The starting design is a nanobody modelled against D-ribose pyranase from Actinomycetes, where it sits on a patch made mostly of loops.

Target sequence: MSNSPSNSADDNQLRKVHRMINGSVTHPDVLAALARAGHTSKVLIADGHFPAATLLSPQVPRVFLNYAPGLLSVSDVLGPLLEAVEVQDVVAATFEDGSKPPIWEDYLRLLPDHLHLGEVKGSELTTAFTDQELGLAILTGELRAASCIVLTLGLRTS

Starting nanobody: DVQLVESGGGLVNPGGSLRLSCAASGRTDSIIGMGWFRQAPGKEREFVVAIIGGYLIPDAVSLEGRFTISRDNAKNTVYLQINSLRPEDTAVYYCASQRPGGLGGSFDEDDIDYWGQGTLVTVSS

Numbering runs sequentially along each chain, without an antibody scheme. In the binder's CDR2, Tyr55 lies among the target's Asp47, His49, Phe50, Pro51, Gly122, Leu125, Ala146 and Cys148, and hydrogen bonds to Asp47 and the backbone of Ser147 and Cys148. Beside it, Leu56 rests on target Ser123 and Ile57 on target Pro51, while Ile32 of CDR1 meets target His49. All structures and outcomes here come from computational prediction of the interface, and none is measured.

The first candidate changes tyrosine 55 to glutamine and leucine 56 to lysine, and it underperforms the starting design in silico. No reliable binding pose emerges. Flexible polar chains probably substitute poorly for the enclosed ring and the leucine on target Ser123, though their effects cannot be separated. The starting design remains the parent sequence, the best so far and the basis for the next candidate.

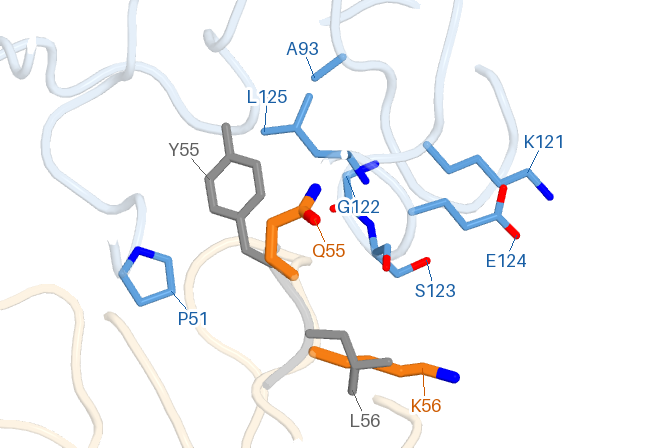
Tyrosine 55 to glutamine and leucine 56 to lysine, laid onto the earlier pose, with old side chains gray, new ones orange, and target residues including Pro51, Ser123 and Leu125 blue. In every panel, a dashed line is a polar contact in that particular model; the discussion ignores those that don't recur across predictions.

Changing isoleucine 52 to leucine and aspartate 108 to glycine gives a candidate that outperforms the parent sequence in silico. Position 52 in CDR2 only grazes target His49 either way, and position 108 in CDR3 has no lasting target contact. Binder Leu103, however, gains packing against target Gly141, suggesting an indirect adjustment of CDR3. Both replacements carry forward.

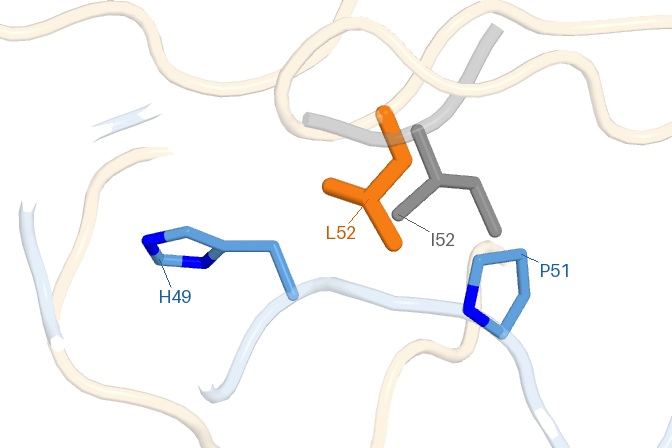
Isoleucine 52 to leucine, beside target His49 and Pro51.

With glycine 105 to valine in CDR3, the design underperforms in silico by a wide margin. The glycine skims the target loop from Gly48 to Pro51, whereas the valine version finds no dependable pose. There may be too little room for a branched side chain so near that loop.

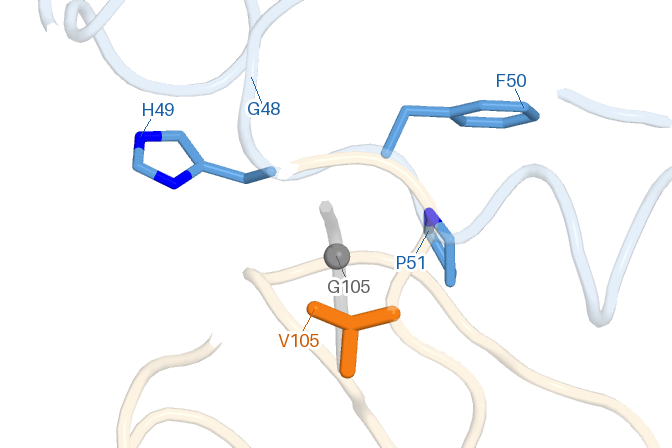
Glycine 105 to valine, with target Gly48 through Pro51.

Tyrosine 55 to glycine underperforms heavily in silico. The replacement removes both the ring that packs against target Phe50, Pro51 and Leu125 and the hydroxyl available for hydrogen bonding. The nanobody can no longer be placed with confidence, which suggests that this side chain anchors it.

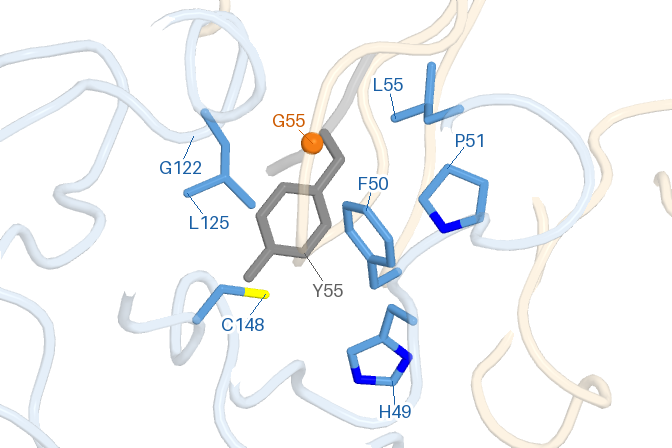
Tyrosine 55 to glycine, among target Phe50, Pro51, Leu125 and Cys148.

A candidate pairing tyrosine 55 to serine with glycine 104 to arginine greatly underperforms in silico. Its pose is uncertain. Serine keeps a hydroxyl but is probably too short to reach the tyrosine's partners, and arginine may disturb the backbone hydrogen bond between binder Gly104 and target Gly48. Either change could be responsible.

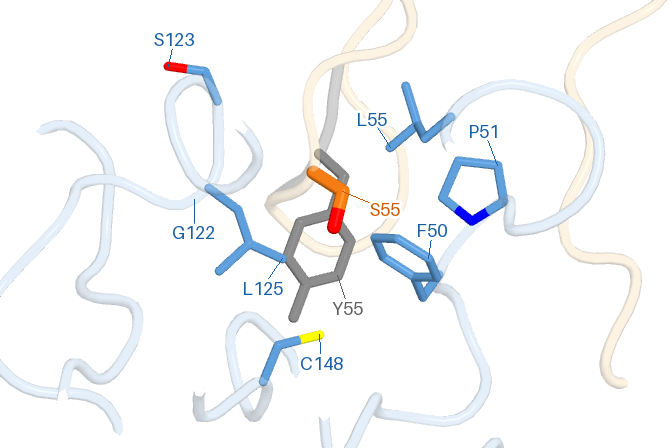
Tyrosine 55 to serine, with target Phe50, Pro51, Gly122 and Cys148.

Changing tyrosine 55 to valine also underperforms the parent sequence by a large margin in silico. No convincing pose remains. Hydrophobic character alone appears insufficient here, since valine has neither the ring's reach nor a polar group to offer target Asp47.

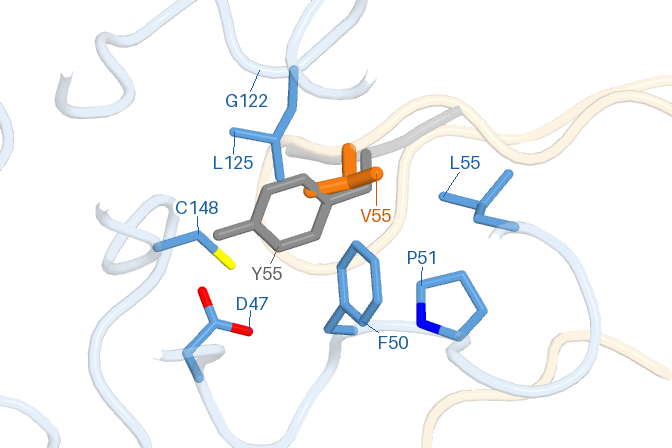
Tyrosine 55 to valine, with target Asp47, Phe50, Leu125 and Cys148.

Together, leucine 56 to tyrosine and glycine 101 to threonine outperform the parent sequence in silico. The larger Tyr56 keeps the contact with target Ser123 and extends to Glu96, while Thr101 in CDR3 brushes target Leu143 as well as Pro69. Binder Gly105 gains a backbone hydrogen bond with target Phe50, although Leu103 loses its packing on target Gly48 and Gly141. The gain cannot be assigned to either replacement, and both are kept.

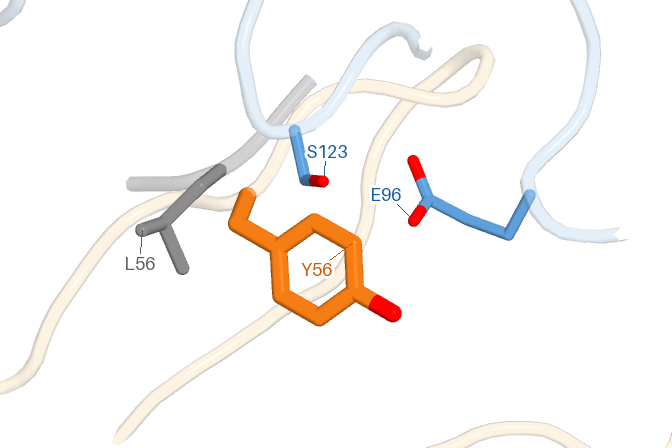
Leucine 56 to tyrosine, beside target Glu96 and Ser123.

Glycine 105 to leucine sharply underperforms the new parent sequence in silico. The backbone hydrogen bond to target Phe50 disappears, and the leucine makes only glancing contact with Pro51. A new backbone bond between binder Gly54 and target Ser123 does not compensate. As with valine, added bulk seems to prevent a close approach to the target loop.

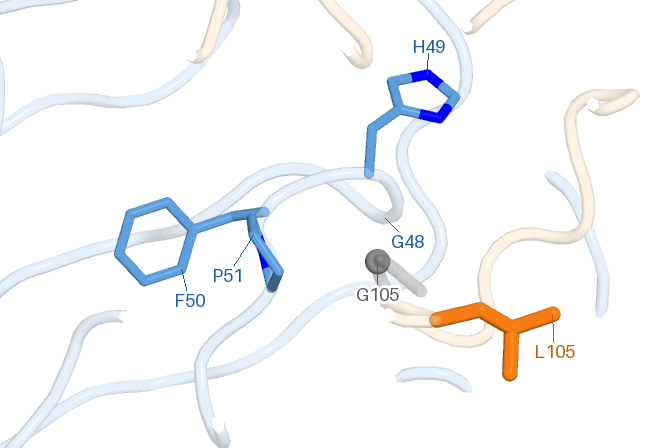
Glycine 105 to leucine, alongside target Gly48 through Pro51.

The candidate with leucine 103 to isoleucine performs on a par with the parent sequence in silico. Both isomers touch target Gly48 and Asn66 only lightly at this stage, which may explain why branching matters little. Binder Leu52 gains packing on target His49 without a clear benefit, and Leu103 stays.

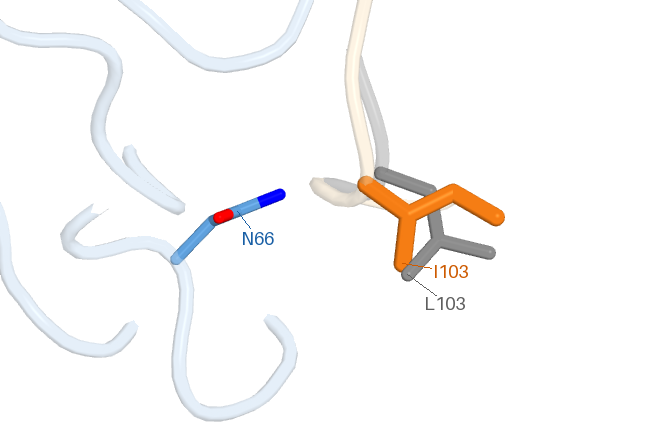
Leucine 103 to isoleucine, near target Asn66.

Combining tyrosine 56 to isoleucine with glycine 102 to arginine outperforms the parent sequence in silico. Ile56 holds target Ser123 but gives up Glu96. In CDR3, position 102 trades a backbone hydrogen bond to target Asn66 for faint contact with Gly48 and His49. Binder Leu103 regains target Gly141, and Gly105 loses its bond to target Phe50. CDR3 may be resettling, but these mixed changes do not readily explain the gain. Both replacements are retained.

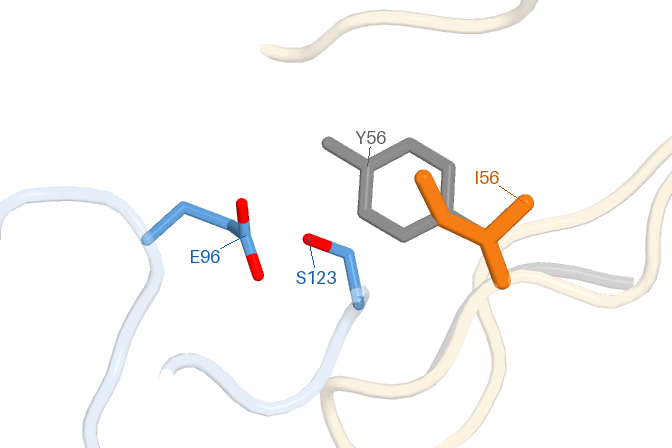
Tyrosine 56 to isoleucine, with target Glu96 and Ser123.

Isoleucine 56 to valine, made with proline 58 to valine, underperforms in silico. The shorter Val56 merely grazes target Leu55 and Ser123, and position 58 loses its light touch on the target helix at Thr54 and Leu55. Reduced packing or the loss of proline's rigidity in CDR2 could account for the result.

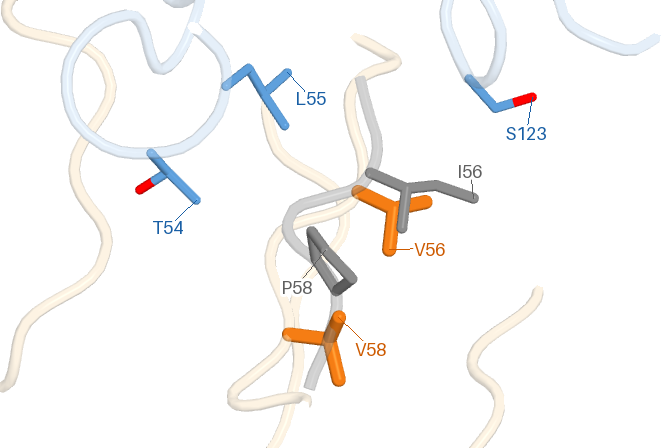
Isoleucine 56 to valine and proline 58 to valine, near target Thr54, Leu55 and Ser123.

Changing threonine 101 to glycine outperforms the parent sequence in silico. Threonine by now packs against target Pro69, whereas glycine only brushes Pro69 and Leu143, so the contacts do not explain the improvement. Glycine may let CDR3 bend more comfortably. This return to the original residue carries forward.

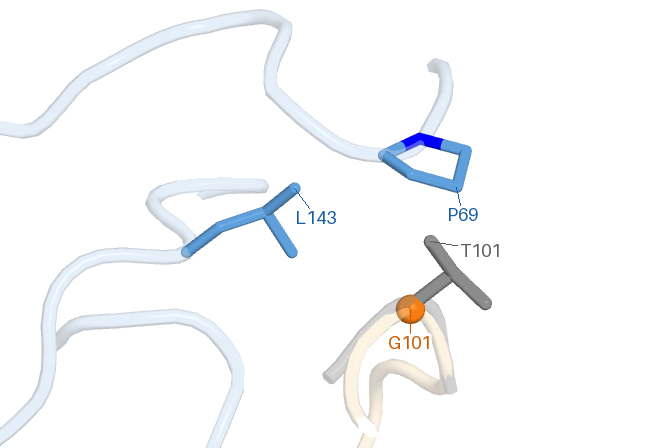
Threonine 101 to glycine, beside target Pro69 and Leu143.

With isoleucine 32 to leucine and glycine 54 to valine, the candidate roughly matches the parent sequence in silico. Leu32 still meets target His49. Val54 keeps the backbone bond to target Ser123 and adds packing on Phe95, Gly122 and Ala146. Against that, binder Gly53 and Tyr55 lose hydrogen bonds to the backbone of target Ala146 and Ser147 respectively, and Pro58 loses its packing on target Thr54. Gains and losses appear to cancel, and neither replacement is kept.

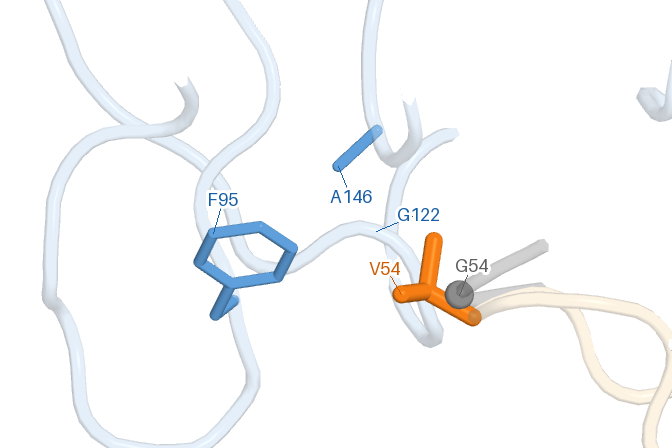
Glycine 54 to valine, with target Phe95, Gly122 and Ala146.

Leucine 52 to arginine plus glycine 54 to tyrosine underperforms severely in silico. In the parent sequence, Leu52 lies at the edge of target His49 and Gly54 bonds to the backbone of target Ser123, but this candidate has no trustworthy pose. The added charge or bulk may disrupt how CDR2 presents Tyr55.

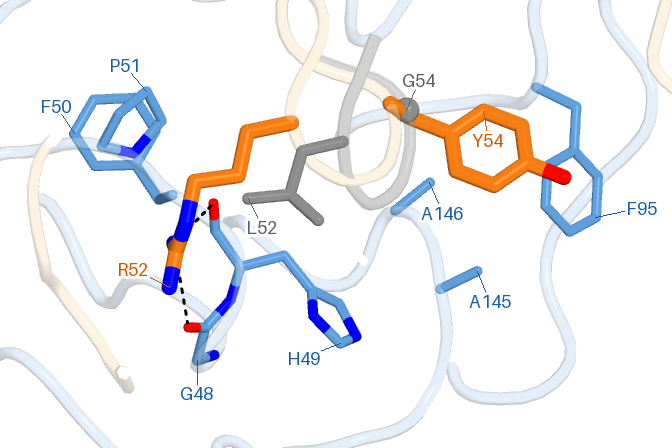
Glycine 54 to tyrosine and leucine 52 to arginine, with target His49, Pro51, Phe95 and Ala146.

The replacement of leucine 103 to glycine strongly underperforms in silico. In the current parent sequence, the leucine spreads across target Gly48, Asn66, Ala68, Pro69 and Gly141. Glycine retains only a trace of contact with Gly48, and neighbouring binder Gly104 loses its backbone bond to that residue. The leucine thus seems both to cover this patch and to steady the loop.

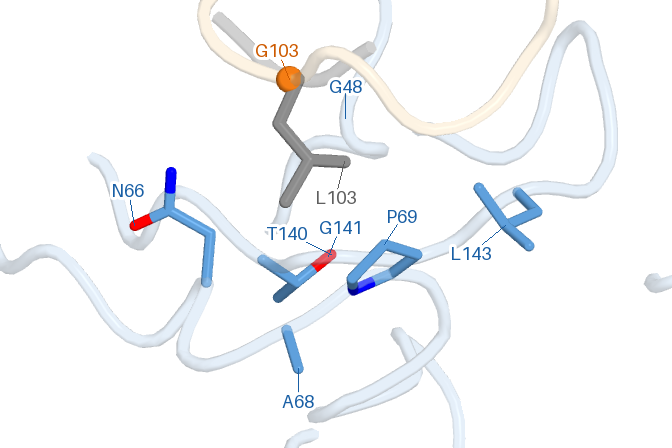
Leucine 103 to glycine, among target Gly48, Asn66, Ala68, Pro69 and Gly141.

A candidate carrying isoleucine 57 to leucine and glycine 105 to leucine far underperforms the parent sequence in silico. Ile57's packing on target Pro51 and Gly105's backbone bond, now with target Gly48, give way to an unresolved pose. Earlier results make position 105 the likelier cause, though Leu57 is not tested alone.

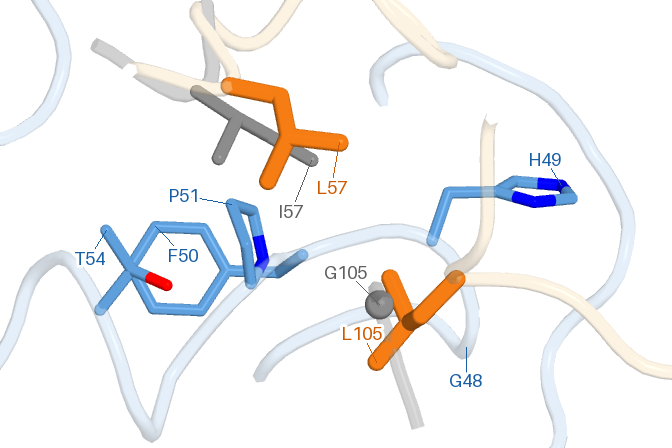
Glycine 105 to leucine and isoleucine 57 to leucine, near target Gly48 through Pro51 and Thr54.

Isoleucine 57 to phenylalanine underperforms in silico. Both residues lie against target Pro51, so the contacts offer no clear reason. A broad, rigid ring may fit there less well than a compact aliphatic chain.

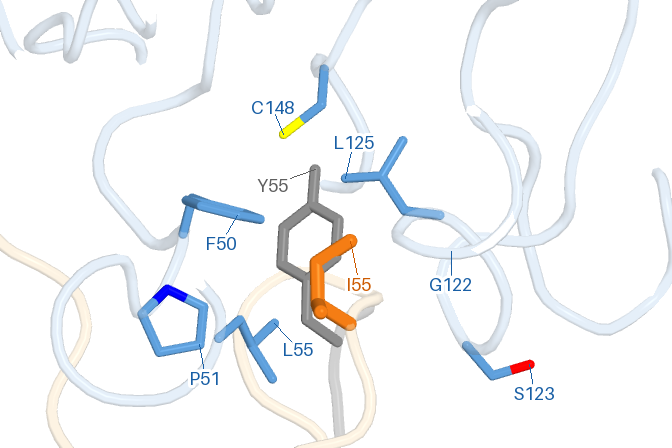
Tyrosine 55 to isoleucine, with target Phe50, Pro51, Leu125 and Cys148.

That isoleucine 57 replacement is tried after a separate candidate, tyrosine 55 to isoleucine with glycine 101 to serine, which underperforms drastically in silico and yields no secure pose. Isoleucine cannot reproduce the tyrosine's hydrogen bonds to target Asp47, Ser147 and Cys148, though serine may also contribute. Neither candidate alters the parent sequence.

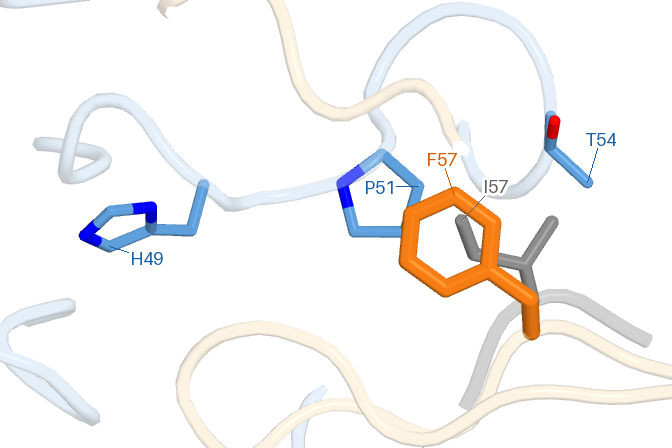
Isoleucine 57 to phenylalanine, beside target His49, Pro51 and Thr54.

The best design overall carries isoleucine 52 to leucine, leucine 56 to isoleucine, glycine 102 to arginine and aspartate 108 to glycine. It far outperforms the starting design in silico, and its interface is predicted with confidence.

Final sequence: DVQLVESGGGLVNPGGSLRLSCAASGRTDSIIGMGWFRQAPGKEREFVVAILGGYIIPDAVSLEGRFTISRDNAKNTVYLQINSLRPEDTAVYYCASQRPGRLGGSFGEDDIDYWGQGTLVTVSS

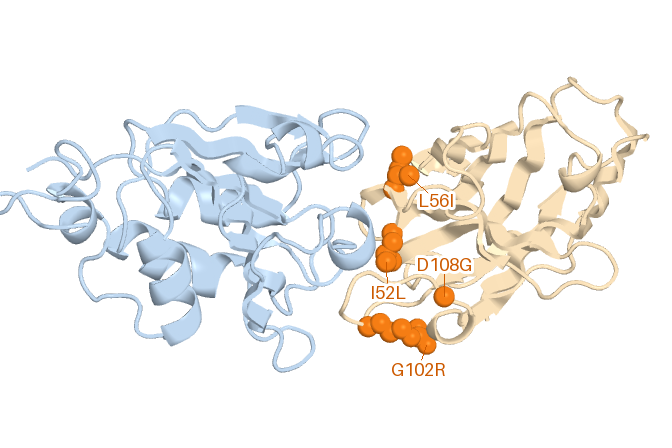
The whole final complex, with the target pale blue, the binder pale orange, and side chains that differ from the start as orange spheres.

The predictions favor a binder built around Tyr55, whose ring lies among target Phe50, Pro51 and Leu125 while it hydrogen bonds to Asp47 and the backbone of Ser147 and Cys148. Around it they favor isoleucines at 56 and 57, against target Ser123 and Pro51, and Pro58 on the target helix. Binder Gly53 and Gly54 supply backbone bonds, and an aliphatic residue at 32 covers target His49. In CDR3 they favor a sizeable aliphatic side chain at 103, glycine over threonine at 101, and glycines at 104 and 105 that pair with the backbone of target Gly48. They disfavor smaller, nonaromatic residues at 55, bulk at 105, removal of the side chain at 103, phenylalanine at 57, and arginine at 52 combined with tyrosine at 54.